Substitutions in a minibinder against a GFA family protein

The target was a GFA family protein from Betaproteobacteria, possibly a single domain of it.

Target sequence: MPLHASCHCGAVRLDIDGELPRQLMRCTCSFCTKRGALHACYEPRQVRVHAPQSAHALYRWNTRMVAHYFCRRCGVATLSNGPLLDSNGDWDGHARRVAVNARLLDGLDVETIPVATEHGVPAGPFPSFT

Starting binder, 63 residues: SEAARLFARFGSYEALRRHAVRLVREGRYDELAELFRQAGTDGRLVSPLFRGLREANEEARRQ

Structure prediction before any mutation:
Amino acid sequence: MPLHASCHCGAVRLDIDGELPRQLMRCTCSFCTKRGALHACYEPRQVRVHAPQSAHALYRWNTRMVAHYFCRRCGVATLSNGPLLDSNGDWDGHARRVAVNARLLDGLDVETIPVATEHGVPAGPFPSFT
Amino acid sequence: SEAARLFARFGSYEALRRHAVRLVREGRYDELAELFRQAGTDGRLVSPLFRGLREANEEARRQ
Repeated sequence: MPLHASCHCGAVRLDIDGELPRQLMRCTCSFCTKRGALHACYEPRQVRVHAPQSAHALYRWNTRMVAHYFCRRCGVATLSNGPLLDSNGDWDGHARRVAVNARLLDGLDVETIPVATEHGVPAGPFPSFT
Repeated sequence: SEAARLFARFGSYEALRRHAVRLVREGRYDELAELFRQAGTDGRLVSPLFRGLREANEEARRQ
């Protein structure tokens, strides 16, 4: 059963081949803190983006290894795509992770889902969003 | 390749990690981002860069 998400204005829509998350992730890095980010994580192949070319904007900072996307029209953060690090904090050069803005998921009340906090270390034992 | 030249510049993965630590400590983030660009998808080079960045950030957070 696919999941659906959208930004506020509807220009960016996501289809996700997966389940509603049982745990969300909050990153304490400066960027995620300022935007109040709350992440639901998936593999890239699980997430399909539907948007006009100009509506899904990109921001990179710090290492510039993570692509942070947002809707250019309404400003809502949609997803971030970056290297998937193993439990040792190492990258194999290929594996990636998509962190979806959990607040956009249809049918999910984020206030009812346990949240794990990751400290904002770009190369930490969990995938970095910085 | 750029990745091969990057490794040759530092001579070891440990030297690369240490340089990343120094760049973070000194706030030289444009130079750090350039190293990540040169490393590209070479996980052997990217991993020590991430480790150096993490080390420096953990150090800063403790202080």

All structures were predicted, and every effect on binding was a computational judgment of the modelled interface, not a measurement.

The first step combined T41N and N57H, and the modelled interface was essentially unchanged. Asn41, in a binder loop, rested against target Trp91 as threonine had. On binder helix 4, Asn57 had only grazed target Val121 and Pro122, whereas the histidine ring lay against Pro122 and Phe129. Neither substitution was kept.

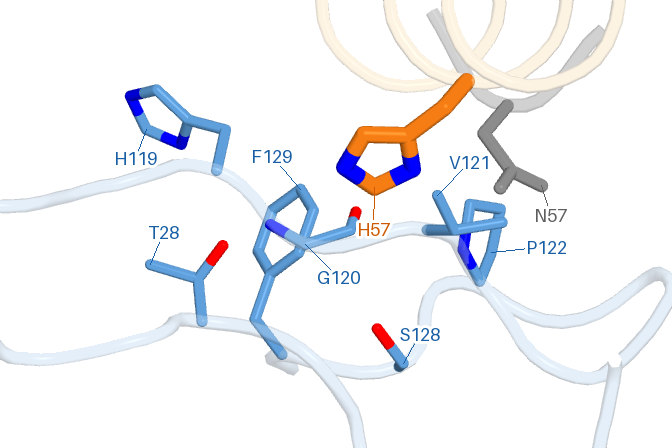
N57H near target Val121, Pro122 and Phe129, with the old side chain in gray, the new one in orange and target residues in blue. These views use one predicted model apiece and draw its polar contacts as dashes; the description keeps to bonds found in a majority of the models.

With V46G and R54K, both on helix 4, the design was expected to be a much weaker binder and could not be placed reliably. Val46 had leaned against target Trp91, while Arg54 had only brushed target Asn88, Gly89 and Ala123. Glycine removes a hydrophobic side chain and loosens helices, a plausible cause, although the lysine may have contributed.

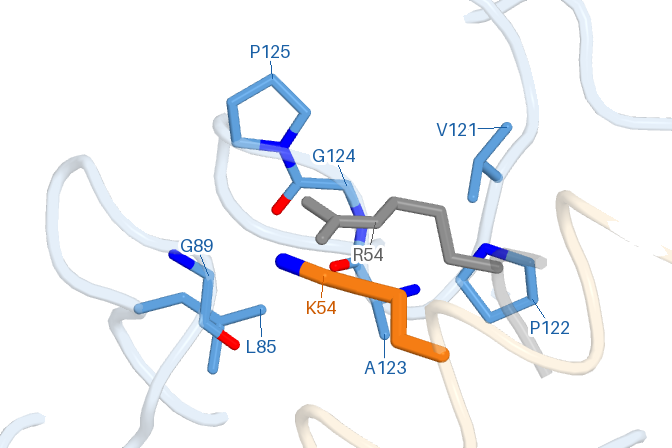
R54K, overlaid on the earlier design's pose, near target Gly89 and Ala123.

Next came T41R and F50Q, and the modelled interface deteriorated sharply, leaving no dependable binding mode. Thr41 had touched target Trp91, and Phe50 on helix 4 had sat against target Met65, Pro83 and Leu85. Polar glutamine probably suited that hydrophobic patch poorly, but a long, charged arginine in the loop could also have been responsible.

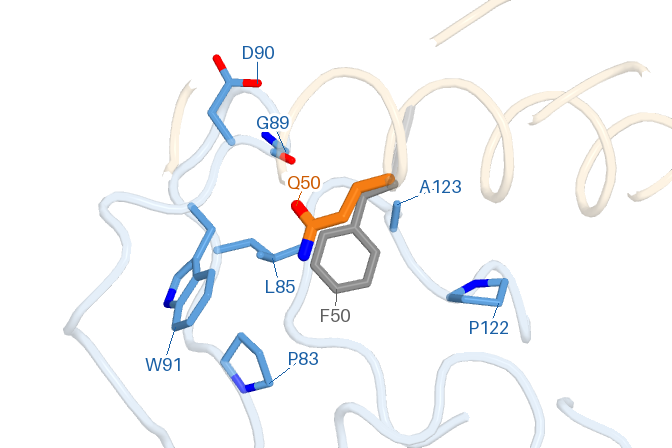
F50Q, overlaid on the earlier design's pose, near target Pro83, Leu85 and Trp91.

G43F with N57W gave a design expected to be a far weaker binder, with its position on the target uncertain. Both helix 4 sites had made only glancing contact, Gly43 with target Trp91, Asp92 and Gly93, and Asn57 with target Val121 and Pro122. Either large ring may have lacked room.

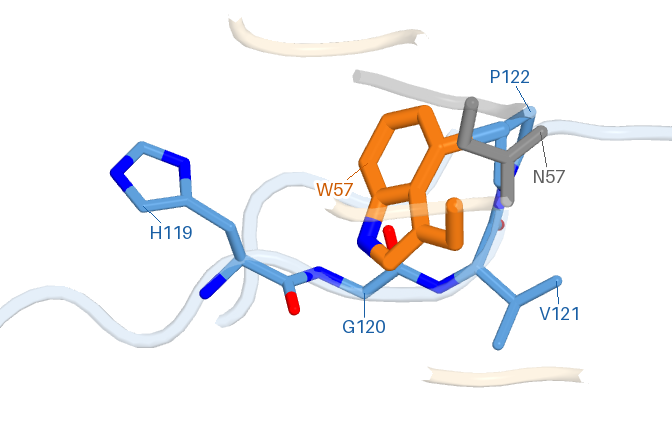
N57W near target Val121 and Pro122.

The following step made the single substitution P48A, and the modelled interface improved greatly. Neither residue at this helix 4 position kept steady contact with the target, so the effect was presumably indirect. Proline cannot donate a backbone hydrogen bond, and alanine may have allowed a more regular helix.

Elsewhere, binder Tyr29 on helix 3 now met target Pro125, and binder Arg54 settled against target Gly89 and hydrogen-bonded to its backbone. Binder Phe50 lost its packing with target Met65, as did binder Arg61 with target His119. The P48A variant became the best design so far and the basis for further substitutions.

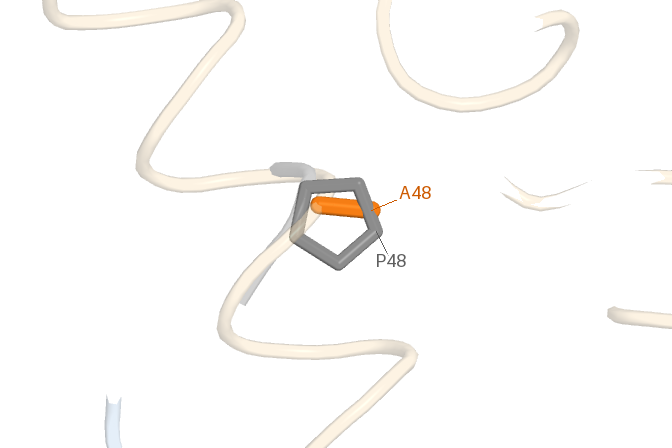
P48A, with no target residue close enough to be drawn.

When G43Y and R51H were added, the modelled interface deteriorated severely and no credible arrangement emerged. Arg51, on helix 4, had formed a salt bridge with target Asp90, which the shorter, mostly neutral histidine would struggle to maintain. Tyrosine also put a ring where Gly43 had skimmed target Trp91 to Gly93, so the cause remained ambiguous.

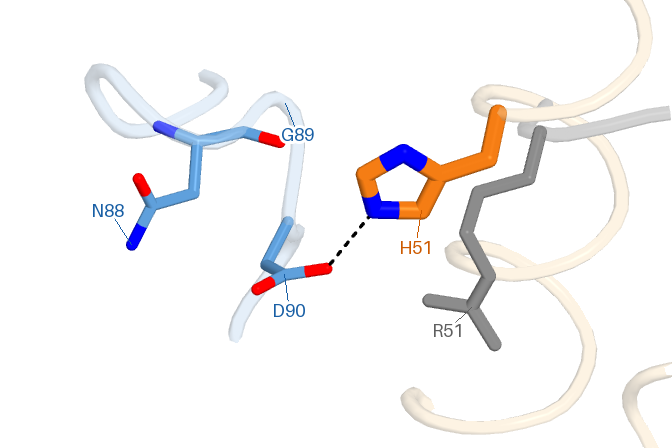
R51H near target Asn88, Gly89 and Asp90.

A design carrying V46I and S47P was expected to be a much weaker binder, and its docking was unreliable. Val46 had contacted target Met65 and Trp91, while Ser47 had lain against target Asp90 and hydrogen-bonded to the Trp91 backbone. Proline could have both removed that bond and distorted helix 4, making it the likelier culprit, though isoleucine was not tested alone.

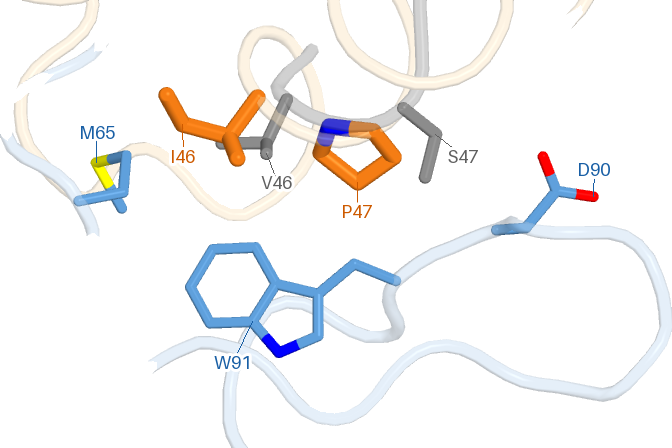
V46I and S47P near target Met65, Asp90 and Trp91.

L53N, also on helix 4, left the modelled interface about as good as before. Leu53 had rested against target Val121, whereas asparagine only lightly touched target Asn62, Thr63 and Val121. Gains elsewhere may have compensated: binder Phe50 picked up target Met65 and Pro83, and binder Asn57 reached Val121. However, binder Tyr29 and Arg54 lost their packing with target Pro125 and Gly89, respectively. Leucine was retained.

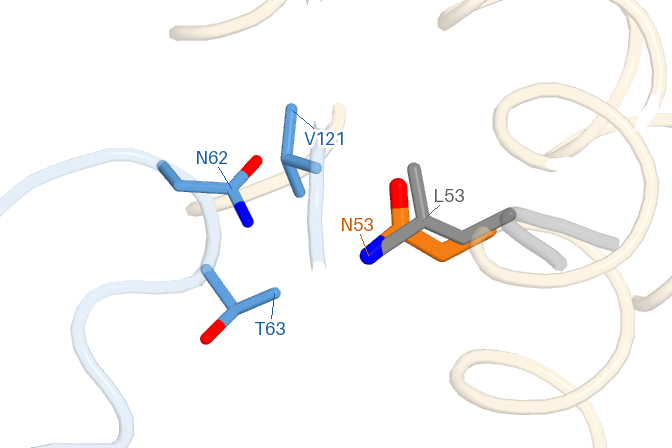
L53N near target Asn62, Thr63 and Val121.

After S47G and R61A, the modelled interface deteriorated greatly, with no trustworthy placement of the binder. Glycine removed the serine side chain beside target Asp90 and Trp91 and probably made helix 4 more flexible. Arg61, near the binder's C terminus, had been only marginally in touch with target His119 and Gly120. This step alone could not separate the two effects.

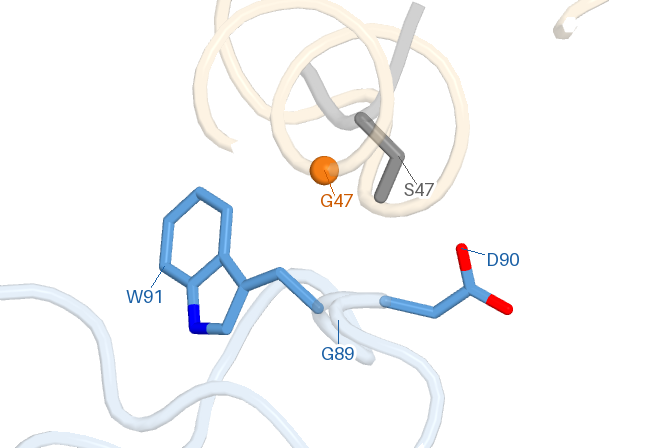
S47G near target Gly89, Asp90 and Trp91.

Pairing D30G with R51V produced what was expected to be a far weaker binder, without a well-defined complex. Asp30 had no lasting target contact, but glycine there might have destabilized binder helix 3. Valine could not reproduce the salt bridge from Arg51 to target Asp90, which offered the more direct, though unproven, explanation.

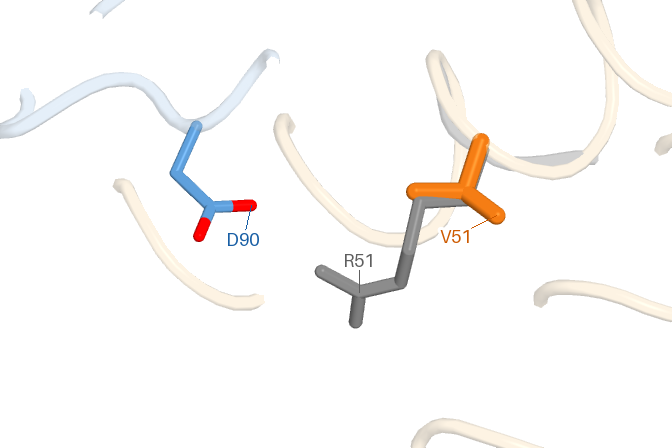
R51V near target Asp90.

Y29S and G43Q were then tried together, and the modelled interface deteriorated so much that the binder's position became uncertain. Serine removed the ring that had lain against target Pro125, and glutamine added bulk beside target Trp91 to Gly93. Every replacement of Gly43 had accompanied a large decline, suggesting limited space, but each had come with a second substitution.

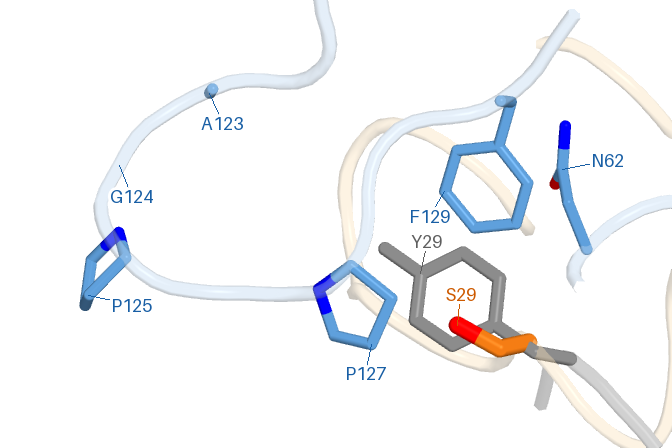
Y29S near target Gly124 and Pro125.

R61A on its own made no appreciable difference to the modelled interface and was not kept. Alanine gave up the faint contact with target His119 and Gly120, while binder Asn57 gained packing with target Val121. Arg61 therefore looked dispensable, which pointed to S47G as the source of the decline when the two were combined.

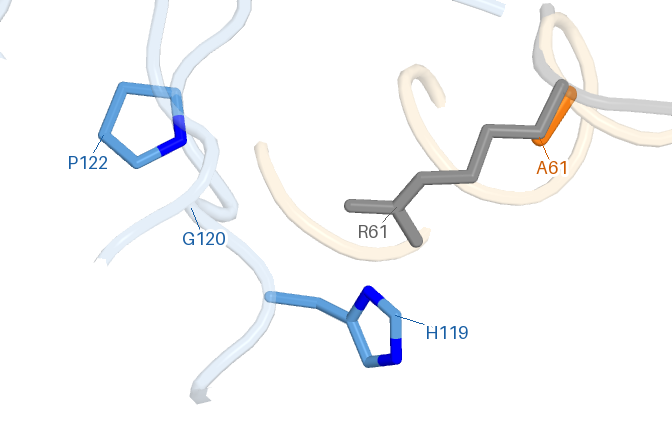
R61A near target His119, Gly120 and Pro122.

With R61T, the design was expected to be neither a stronger nor a weaker binder. Threonine likewise had no persistent target contact. Binder Asn57 gained a hydrogen bond to the backbone of target Ala123, and binder Tyr29 slipped off target Pro125. Position 61 again seemed peripheral, and the best design so far stood.

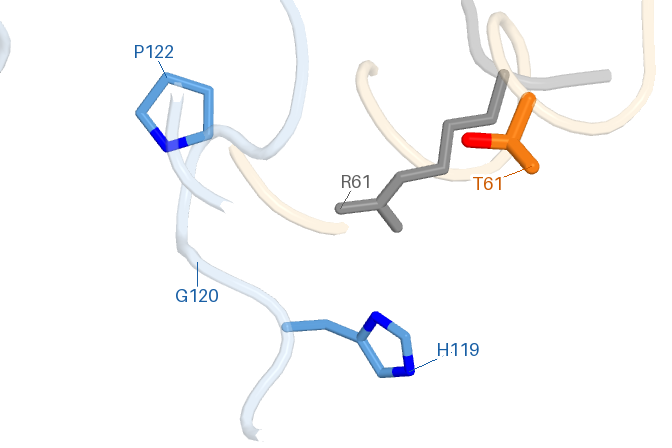
R61T near target His119, Gly120 and Pro122.

L53A made the modelled interface deteriorate markedly. The contacts did not explain this, since alanine still touched target Val121, as leucine had, and binder Phe50 now reached it too. Because asparagine had been tolerated, position 53 may have needed side-chain volume more than hydrophobicity.

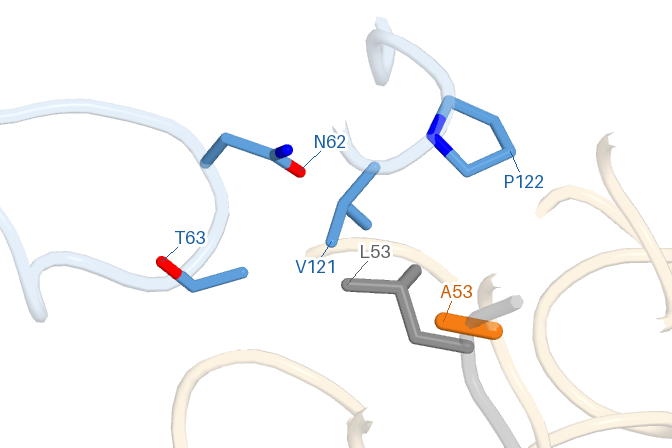
L53A near target Thr63, Val121 and Pro122.

The combination of F50Y and N57H was expected to be a stronger binder. Tyr50 kept phenylalanine's contact with target Leu85 and extended to Val121, while His57 lay against target Pro122 as asparagine had. Binder Ala33 also gained contact with target Thr63, and binder Arg54 with Pro122.

Rings generally fit well against such nonpolar side chains, which may have helped at both positions. N57H had brought no net gain alongside T41N, but that was on a different background, so neither substitution could take sole credit. Both were carried forward in the best design so far.

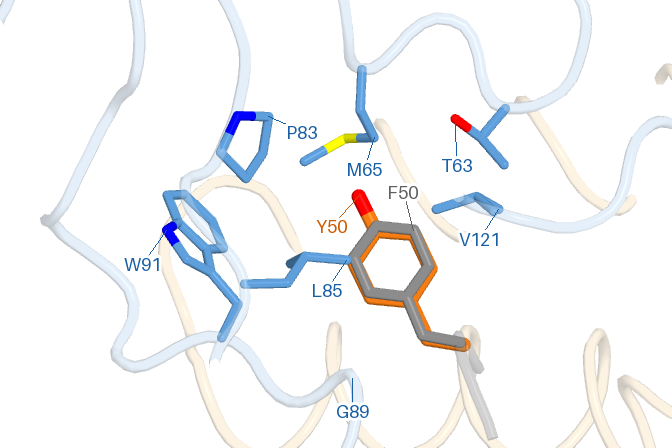
F50Y near target Met65, Pro83, Leu85 and Val121.

With T41I, the modelled interface deteriorated substantially. Isoleucine still touched target Trp91, and the loss of packing between binder Ala33 and target Thr63 hardly explained so large a decline. Threonine and asparagine had both been acceptable here, unlike isoleucine or the pair that included arginine. A small polar side chain may have supported the binder loop, perhaps by hydrogen-bonding to nearby backbone.

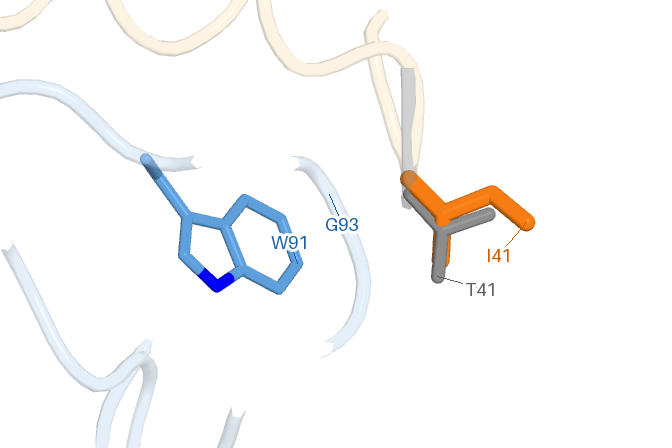
T41I near target Trp91 and Gly93.

The best design overall carried P48A, F50Y and N57H. Its interface was predicted with confidence, and it was expected to be a much stronger binder than the starting design.

Final sequence: SEAARLFARFGSYEALRRHAVRLVREGRYDELAELFRQAGTDGRLVSALYRGLREAHEEARRQ

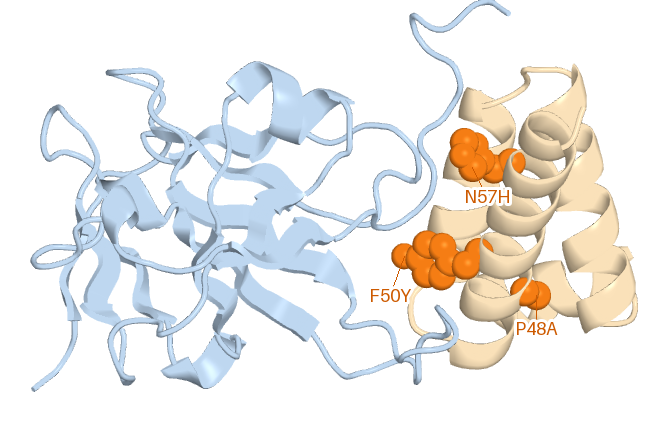
The final complex, with the target in pale blue, the binder in pale orange and side chains that differ from the start as orange spheres.

Overall, the predictions favored a well-formed binder helix 4 lying against the target's loops, with alanine in place of proline at position 48. Around target Trp91, they favored small, polar Thr41, hydrophobic Val46 and the hydrogen-bonding Ser47. Binder Arg51 and Arg54 supplied long, positive side chains for salt bridges to target Asp90, and Arg54 also bonded to the backbone of target Asn88 and Gly89.

Along the target's nonpolar surface from Leu85 to Val121 and Pro122, the preferred arrangement was an aromatic residue at binder position 50, a medium-sized one at 53 and histidine at 57. From helix 3, Tyr29 covered target Gly124 and Pro125, while Ala33 and Phe36 covered target Thr63 to Met65. Binder position 61 tolerated smaller residues.

The clearest substitutions to avoid, by these predictions, were T41I, L53A and, by comparison with R61A alone, S47G. Evidence from paired substitutions was less certain, but it argued against enlarging Gly43, replacing Arg51, removing the rings at 29 or 50, or introducing glycine or proline into the contacting helices.